# Pairing a minibinder with an Erwinia CesT family chaperone

An exposed β-strand poses a double problem: a partner must replace the water around its backbone with well-aligned hydrogen bonds while fitting side chains against an uneven surface. On this CesT family type III secretion system chaperone from Erwinia, such a strand lay among loops and helices bearing both nonpolar and charged groups.

Target sequence: MSASLFHRTVEPLLRHLKVDPTALAGGNSYHIEFPHYSVQLLNIHQASLLMLLSPGRIAEESDPSLPWTLLQLNMFDGERPVIHISALAEQKSLVLWTQERLTQIDAAGVIAQFDRLVARGEEVAQLCAPLPAKAKNPAQNARFSHSLRAELNRRGRRF

Starting minibinder, 65 residues: MNMVIRQDNDDGSSTYLFVVDDVQFVLRNSSAPVVYHDLDDDDRLIVAVEGKDGEIYYIYAERLN

Structure prediction before any mutation:
Amino acid sequence: MSASLFHRTVEPLLRHLKVDPTALAGGNSYHIEFPHYSVQLLNIHQASLLMLLSPGRIAEESDPSLPWTLLQLNMFDGERPVIHISALAEQKSLVLWTQERLTQIDAAGVIAQFDRLVARGEEVAQLCAPLPAKAKNPAQNARFSHSLRAELNRRGRRF
Amino acid sequence: MNMVIRQDNDDGSSTYLFVVDDVQFVLRNSSAPVVYHDLDDDDRLIVAVEGKDGEIYYIYAERLN
């Protein structure tokens, strides 16, 4: 059986991460938990790859200027793909995301898109981290990502 | 490297790939969400899943490499 376009698009990233992609063939989404953040790969309408990164929660005692700093990071800079910083106000959390059509992205592109998303996510996480920061538990990140999926479903952005 | 990859299947189950110190383990087609994992004394991966009743069940993941 031939792999779906979505899986074929994501497969180079899985190999870049040194995992055996054949163990993961056949799904319509991937959720990748790292010690400090998580990344979701979603197949939107069987046509687009949506990458989302969850850099963590905003500390309750954060600087009141933090939202202005984050908005400044959202300023256009001429780089592609555009990395968006969004907030989930009810969860007091941030999500970074970027999107490309499956027909417009190749192996080098998916890896570059992931690396840029992670780099921006690490920058955002540093701006938002309370001290001392603990390494995030992968299970806790998985539960946080389920909440993000529920918000996307409420907004009608199912894949 | 350490990470967990969850792939959601069309039937509502999920397949999980765990990378623990470069060793890879898989739990295929689990209908229960994973809440915890750790190595035992024999370097087997014990995975805790939460059943529909809220009970925690422990199972071993299959080693790949």

The binder's first strand ran alongside target residues Ser29 to Glu33. All complexes were modelled, and all binding outcomes were predicted from those models rather than measured. Each mutant was made from the current lead, initially the starting design, and compared with it; its mutations were kept only if it came out ahead.

## 1. p.Arg6Phe and p.Leu64Gly

Binder Arg6 paired its backbone with target His31 and rested against that residue, while binder Leu64 grazed target Ala23. The modelled interaction became much weaker. No reliable pose emerged, so neither the rigid ring nor the flexible glycine could be singled out.

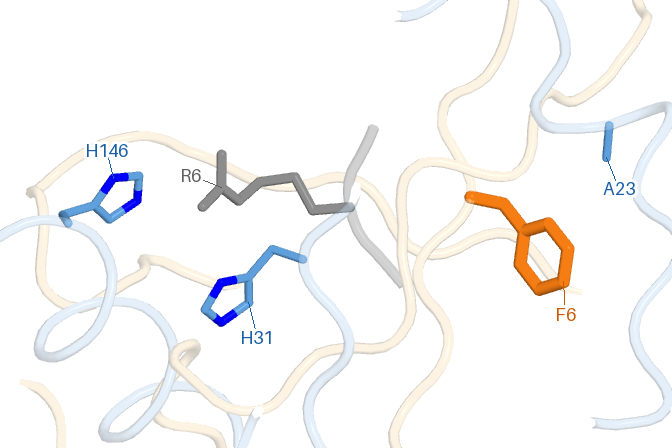
The p.Arg6Phe site with target Ala23, His31 and His146, with old side chains gray, new ones orange and target residues blue. Only one of the repeated predictions is pictured each time, with dashes for its possible hydrogen bonds; some don't hold up in repeat predictions, and the text doesn't count them.

## 2. p.Arg6Asn and p.Leu17Met

Binder Arg6 lay against target His31, and binder Leu17 against target Val19 and Leu24. This mutant was inferior by the score. In a shifted pose, Met17 kept leucine's partners, but Asn6 retained only the backbone bond. Asparagine may have been too short to cover the histidine.

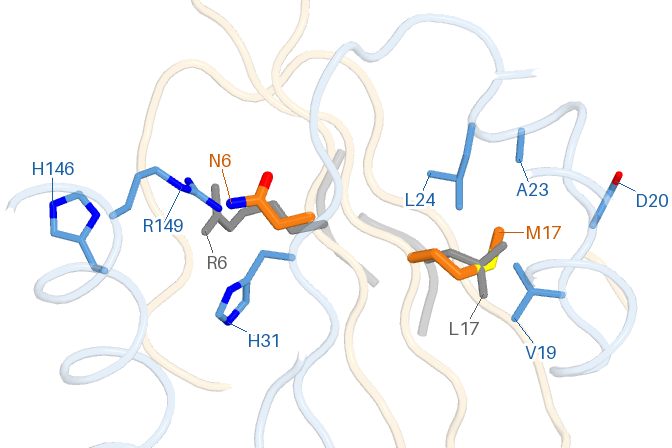
The mutations p.Arg6Asn and p.Leu17Met with target Val19, Leu24 and His31.

## 3. p.Arg6Lys and p.Gln24Ile

Besides Arg6, the partner of target His31, this mutant replaced binder Gln24, which hydrogen-bonded to the backbone of target Lys18 and Asp20. The pair was predicted to weaken binding. The pose moved, Lys6 kept the backbone bond without the packing, and Ile24 only brushed the target loop. Positive charge alone seemed a poor substitute for arginine's flat guanidinium group, although glutamine's lost bonds could also have explained the decline.

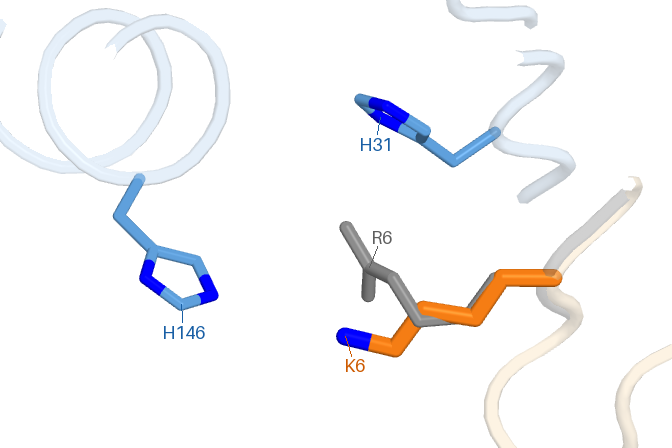
The p.Arg6Lys site with target His31 and His146.

## 4. p.Val19Ile and p.Glu50Lys

Binder Val19 lightly touched the target's own Val19, and binder Glu50 had no lasting partner. The modelled interface deteriorated. Ile19 made fuller contact with that valine and Lys50 remained unengaged, but the pose shifted and binder Ile5 and Leu17 both left target Leu24. The local gain may have cost better packing nearby.

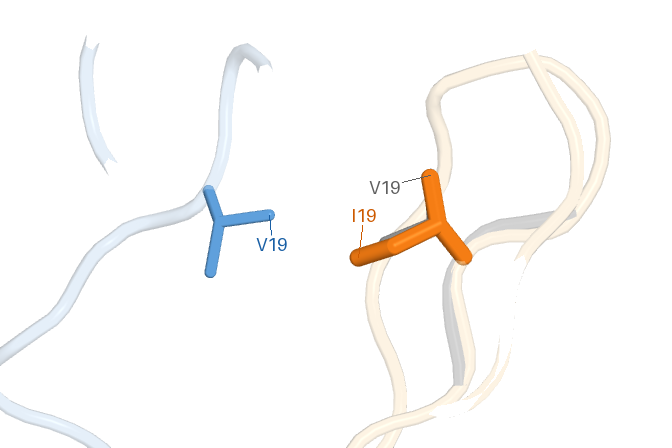
The p.Val19Ile site with target Val19.

## 5. p.Asn2Val and p.Glu50Tyr

Binder Asn2 skimmed target Glu33, Phe34 and Pro35, whereas binder Glu50 made no persistent contact. The score placed this mutant below the current lead. Neither replacement found new partners, although binder Leu17 lost target Leu24 as the pose adjusted and hydrogen bonds formed elsewhere. The contacts offered no clear explanation.

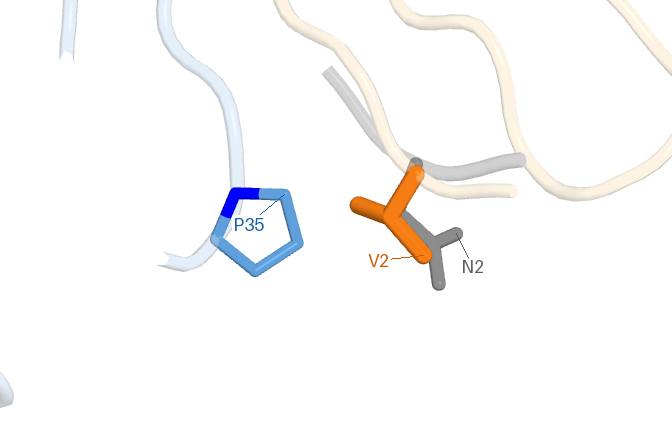
The p.Asn2Val site with target Pro35.

## 6. p.Met3Phe and p.Ile5Val

Binder Met3 packed against target Leu17 and Phe34, and binder Ile5 against target Val19, Leu24 and Ile32. Together the mutations were predicted to weaken binding greatly, and the complex could not be modelled with confidence. Shortening isoleucine may have left this nonpolar patch underfilled, but that effect could not be separated from the ring's.

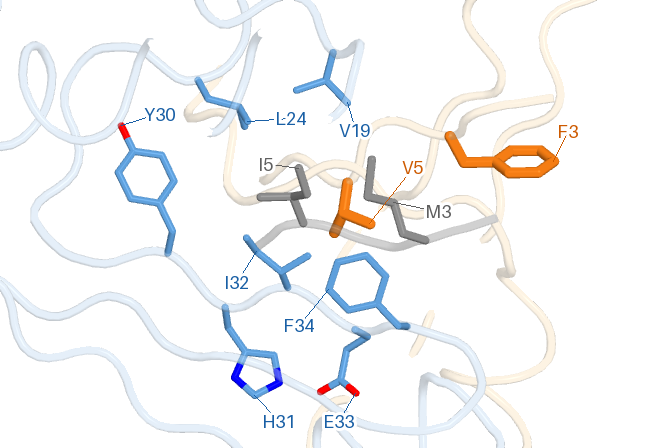
The mutations p.Met3Phe and p.Ile5Val with target Val19, Leu24, Ile32 and Phe34.

## 7. p.Ile5Phe and p.Arg6Ser

Binder Ile5 sat among target Val19, Leu24 and Ile32, with neighbouring Arg6 against target His31. The modelled interface deteriorated sharply. Phe5 kept isoleucine's partners and also reached target Leu14 and Leu17, but the pose moved and Ser6 held the histidine only through its backbone. Wider hydrophobic contact apparently could not offset a displaced strand or the missing arginine.

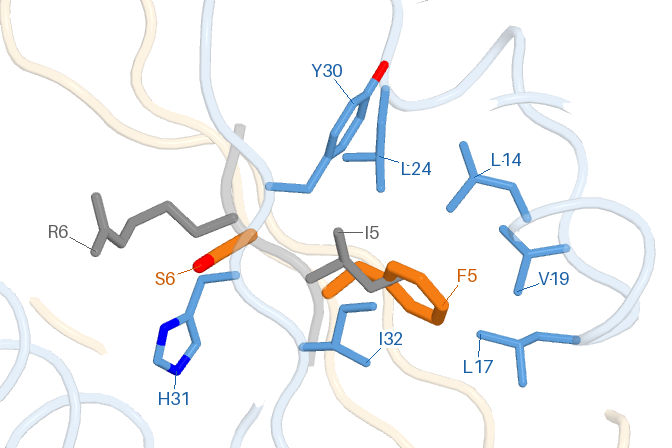
The mutations p.Ile5Phe and p.Arg6Ser with target Leu14, Leu17, Val19, Leu24, His31 and Ile32.

## 8. p.Asp10Arg and p.Val35Pro

Binder Asp10 hydrogen-bonded from a loop to target Asn28; binder Val35, in the fourth strand, had no regular partner. The mutant was far inferior by the score and lacked a dependable pose. Charge reversal may have broken the loop's bond, or proline, which has no backbone NH, may have disturbed the binder's sheet.

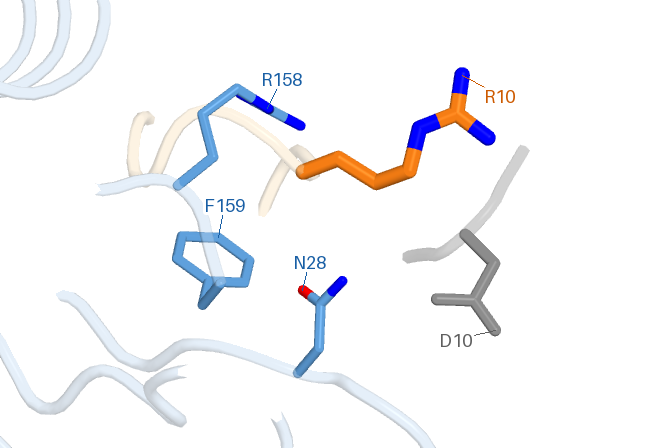
The p.Asp10Arg site with target Asn28, Arg158 and Phe159.

## 9. p.Val4Phe and p.Leu17Phe

Binder Val4 paired its backbone with target Glu33, and binder Leu17 rested on target Val19 and Leu24. A much weaker modelled interaction followed. The old contacts survived, with Phe4 adding packing against target Glu33 and Phe17 reaching target Ala23. Since the pose shifted, the rings may have been too bulky for the original fit.

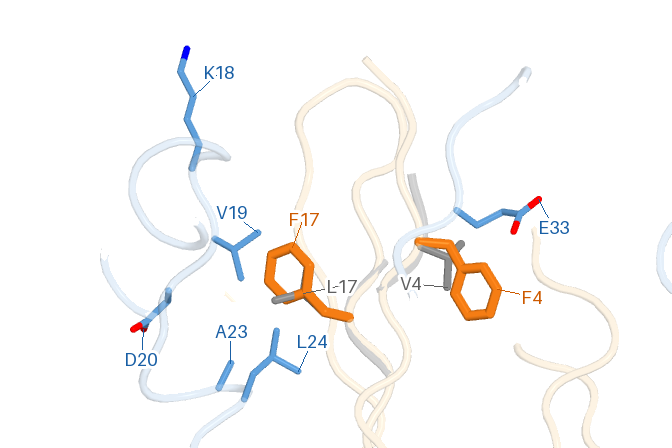
The mutations p.Val4Phe and p.Leu17Phe with target Val19, Ala23, Leu24 and Glu33.

## 10. p.Gln7Met and p.Asp8Arg

Binder Gln7 touched target Leu24, Gly26 and Tyr30 and bonded to the backbone of target Ala25. Binder Asp8 held target Ser29 through backbone and side-chain hydrogen bonds. Predicted binding weakened severely, with no trustworthy pose. Replacing a short acceptor with a long cation plausibly disrupted the serine contact, though methionine may have contributed.

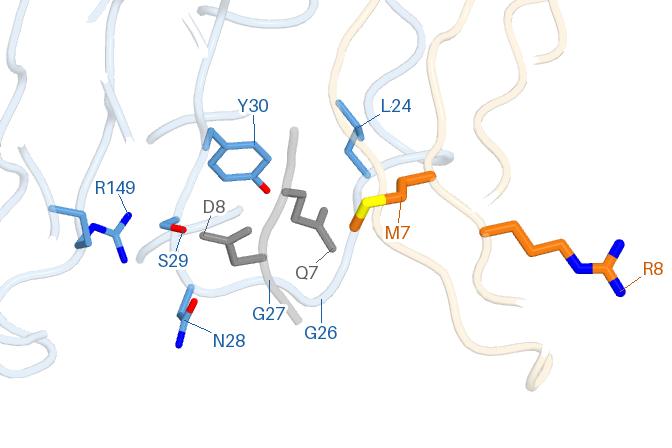
The mutations p.Gln7Met and p.Asp8Arg with target Leu24, Gly26, Ser29 and Tyr30.

## 11. p.Met1Leu and p.Thr15Trp

Binder Met1 had no stable contact, and binder Thr15 just reached target Ala23 and Leu24. The modelled interaction got weaker. Leu1 stayed free, while Trp15 spread over target Ala23, Leu24 and Ala25. In the altered pose binder Leu17 lost target Leu24, suggesting that the indole displaced existing packing.

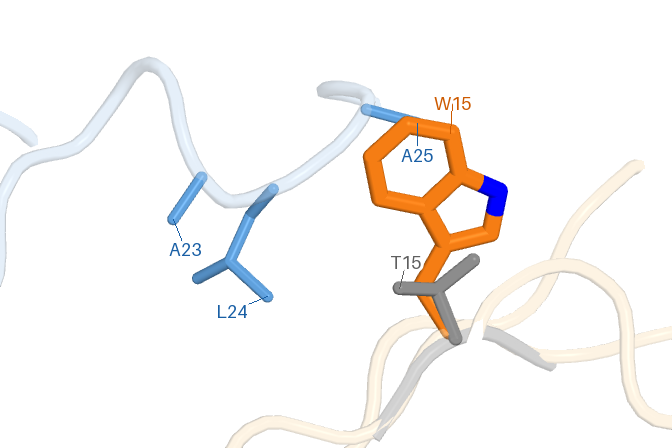
The p.Thr15Trp site with target Ala23, Leu24 and Ala25.

## 12. p.Met3Ser and p.Arg6Glu

Binder Met3 covered target Leu17 and Phe34, while binder Arg6 leaned on target His31. By the score, the mutant fell far behind the current lead, and its placement was uncertain. Serine offered little nonpolar surface and glutamate reversed a charge, so either could have undermined the first strand's hold.

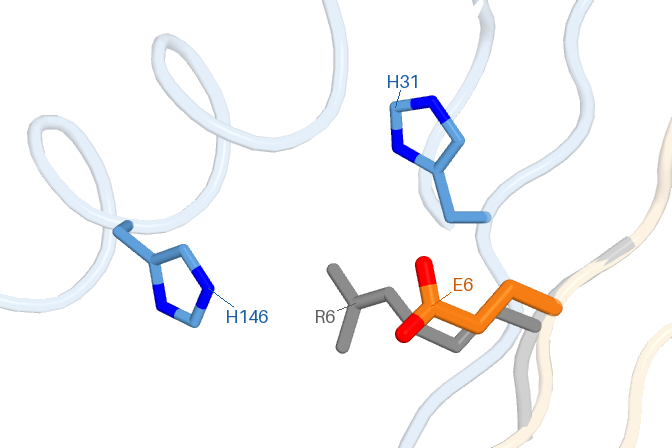
The p.Arg6Glu site with target His31 and His146.

## 13. p.Ile5Gln and p.Gln24Lys

Binder Ile5 occupied the patch of target Val19, Leu24 and Ile32, and binder Gln24 bonded to the backbone of target Lys18 and Asp20. These mutations were predicted to weaken binding. The binder adopted a different pose, with Gln5 touching target Leu24 and Gly27 and bonding to target Tyr30, and Lys24 forming a salt bridge with target Asp20. The new polar contacts probably did not repay the lost hydrophobic burial.

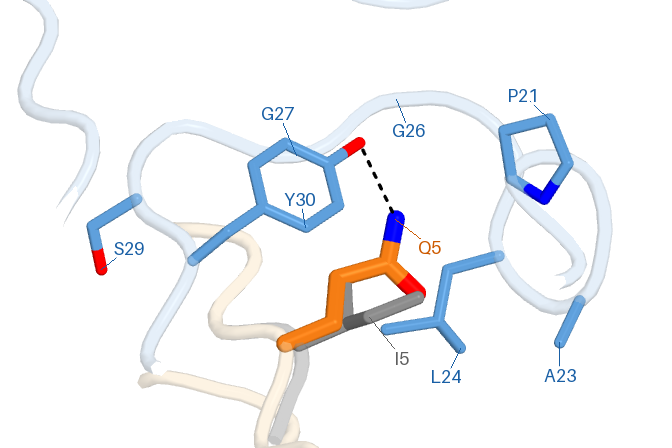
The p.Ile5Gln site with target Leu24, Gly27 and Tyr30.

## 14. p.Asn2Asp and p.Met3Phe

Binder Asn2 grazed target Glu33, Phe34 and Pro35, and binder Met3 lay against target Leu17 and Phe34. The modelled interface improved, and this mutant became the current lead. In a shifted pose, Phe3 contacted target Val19, Ile32 and Phe34, Asp2 remained peripheral, and binder Arg28 bonded to the backbone of target Ala23. The ring plausibly filled the patch better, although aspartate's share was not isolated. Mutant 6 had carried the same ring, which cast suspicion on its Val5.

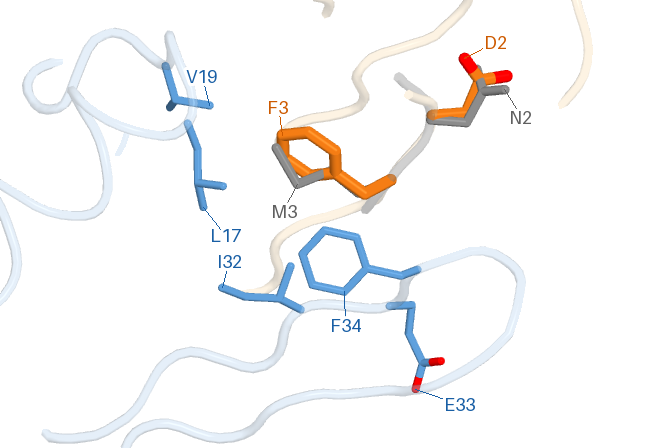
The mutations p.Asn2Asp and p.Met3Phe with target Leu17, Val19, Ile32 and Phe34.

## 15. p.Gln7Ala and p.Ile46Val

In the current lead, binder Gln7 touched target Leu24 and Tyr30 and hydrogen-bonded to that tyrosine and the backbone of target Ala25 and Gly26. Binder Ile46 had no consistent partner. The modelled interaction got stronger, and both mutations were carried forward.

Ala7 kept the packing without the hydrogen bonds, and Val46 met target Leu152. Binder Arg28 released target Ala23, but binder Asp8 regained its bonds to target Ser29 and added backbone pairing with target Asn28. The smaller side chains may have let the strand and the sheet settle closer, though neither was tested alone.

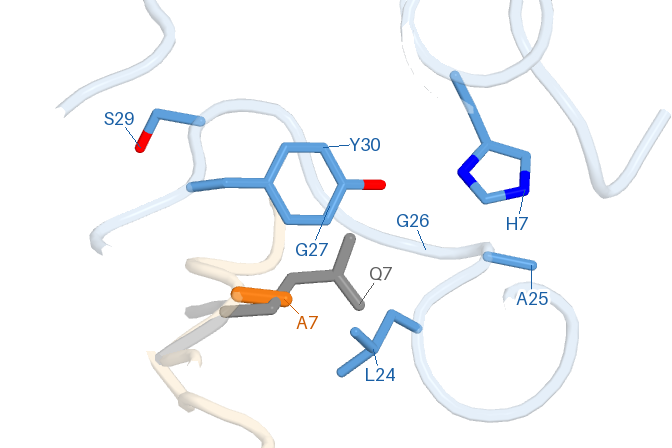
The p.Gln7Ala site with target Leu24, Ala25, Gly26 and Tyr30.

## 16. p.Arg6Met and p.Asp38Glu

Binder Arg6 still lay against target His31, while binder Asp38 touched target Leu148 and formed a salt bridge with target Arg149. The mutant proved greatly inferior by the score, yielding no convincing pose. Methionine lacked the guanidinium group, and glutamate's extra methylene may have misplaced the charge.

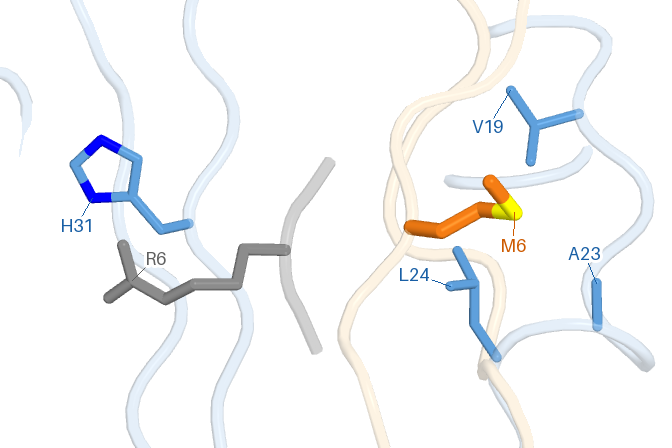
The p.Arg6Met site with target Val19, Ala23, Leu24 and His31.

## 17. p.Gln24Tyr and p.Tyr36Trp

Binder Gln24 bonded to the backbone of target Lys18 and touched target Val19; binder Tyr36 rested on target Leu148. The modelled interface deteriorated drastically. Without a credible pose the cause stayed open, though either larger side chain might have crowded its site.

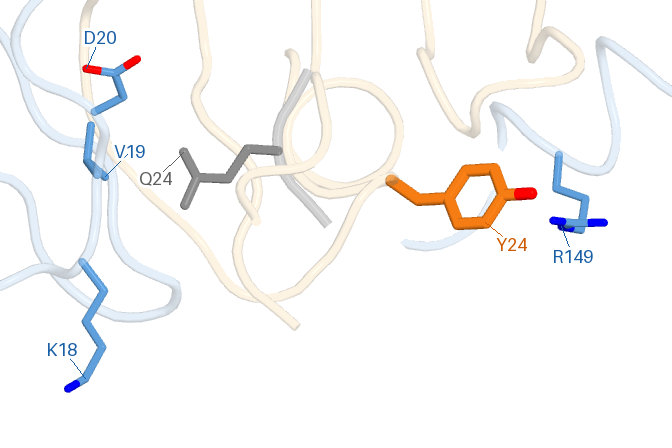
The p.Gln24Tyr site with target Lys18, Val19 and Asp20.

## 18. p.Val4Ala and p.Leu17Ile

Binder Val4 paired with the backbone of target Glu33, and binder Leu17 contacted target Val19 and Leu24. Predicted binding was essentially unchanged, so the current lead was retained. Ala4 kept the backbone bond and touched target Phe144, while Ile17 preserved leucine's partners. Both positions appeared to tolerate compact aliphatic replacements.

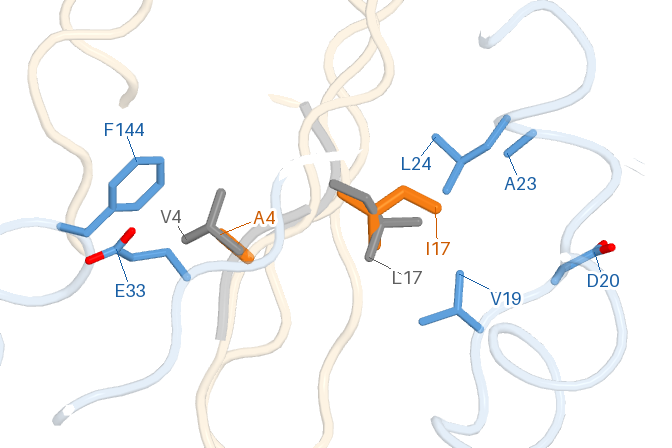
The mutations p.Val4Ala and p.Leu17Ile with target Val19, Leu24, Glu33 and Phe144.

## What the predictions favored

The best design was mutant 15, carrying p.Asn2Asp, p.Met3Phe, p.Gln7Ala and p.Ile46Val. It was far superior to the start by the score, with a confidently modelled interface.

Final sequence: MDFVIRADNDDGSSTYLFVVDDVQFVLRNSSAPVVYHDLDDDDRLVVAVEGKDGEIYYIYAERLN

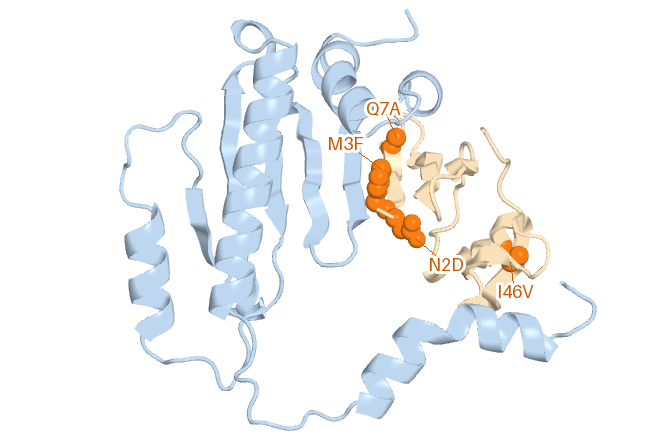
The final complex, with the target pale blue, the binder pale orange and side chains differing from the start as orange spheres.

The predictions favored a first strand whose backbone at positions 4, 6 and 8 paired with target Glu33, His31, Ser29 and Asn28. The intervening side chains were best graded in size: aromatic Phe3 against target Val19 and Phe34, branched Ile5 among target Val19, Leu24 and Ile32, and small Ala7 against target Leu24 and Tyr30. Leucine or isoleucine at binder position 17 completed this patch.

Around it, the favored design kept Arg6 on target His31, short acceptors Asp8 and Asp10 at target Ser29 and Asn28, and the Gln24 amide at the backbone of target Lys18. Binder Tyr36, Asp38, Val46 and Tyr58 met the target region around Leu148, Arg149, Leu152 and Arg155, adding nonpolar contact and a salt bridge.

Because mutations came in pairs, individual preferences remained inferences. Still, the predictions argued against replacing binder Ile5, Arg6 or Gln24, reversing the charge of Asp8 or Asp10, placing proline in the sheet, or adding large rings at positions 4, 15, 17 or 36. Extra contact seemed to help only when it left the strand pairing and the packing around target Leu24 intact.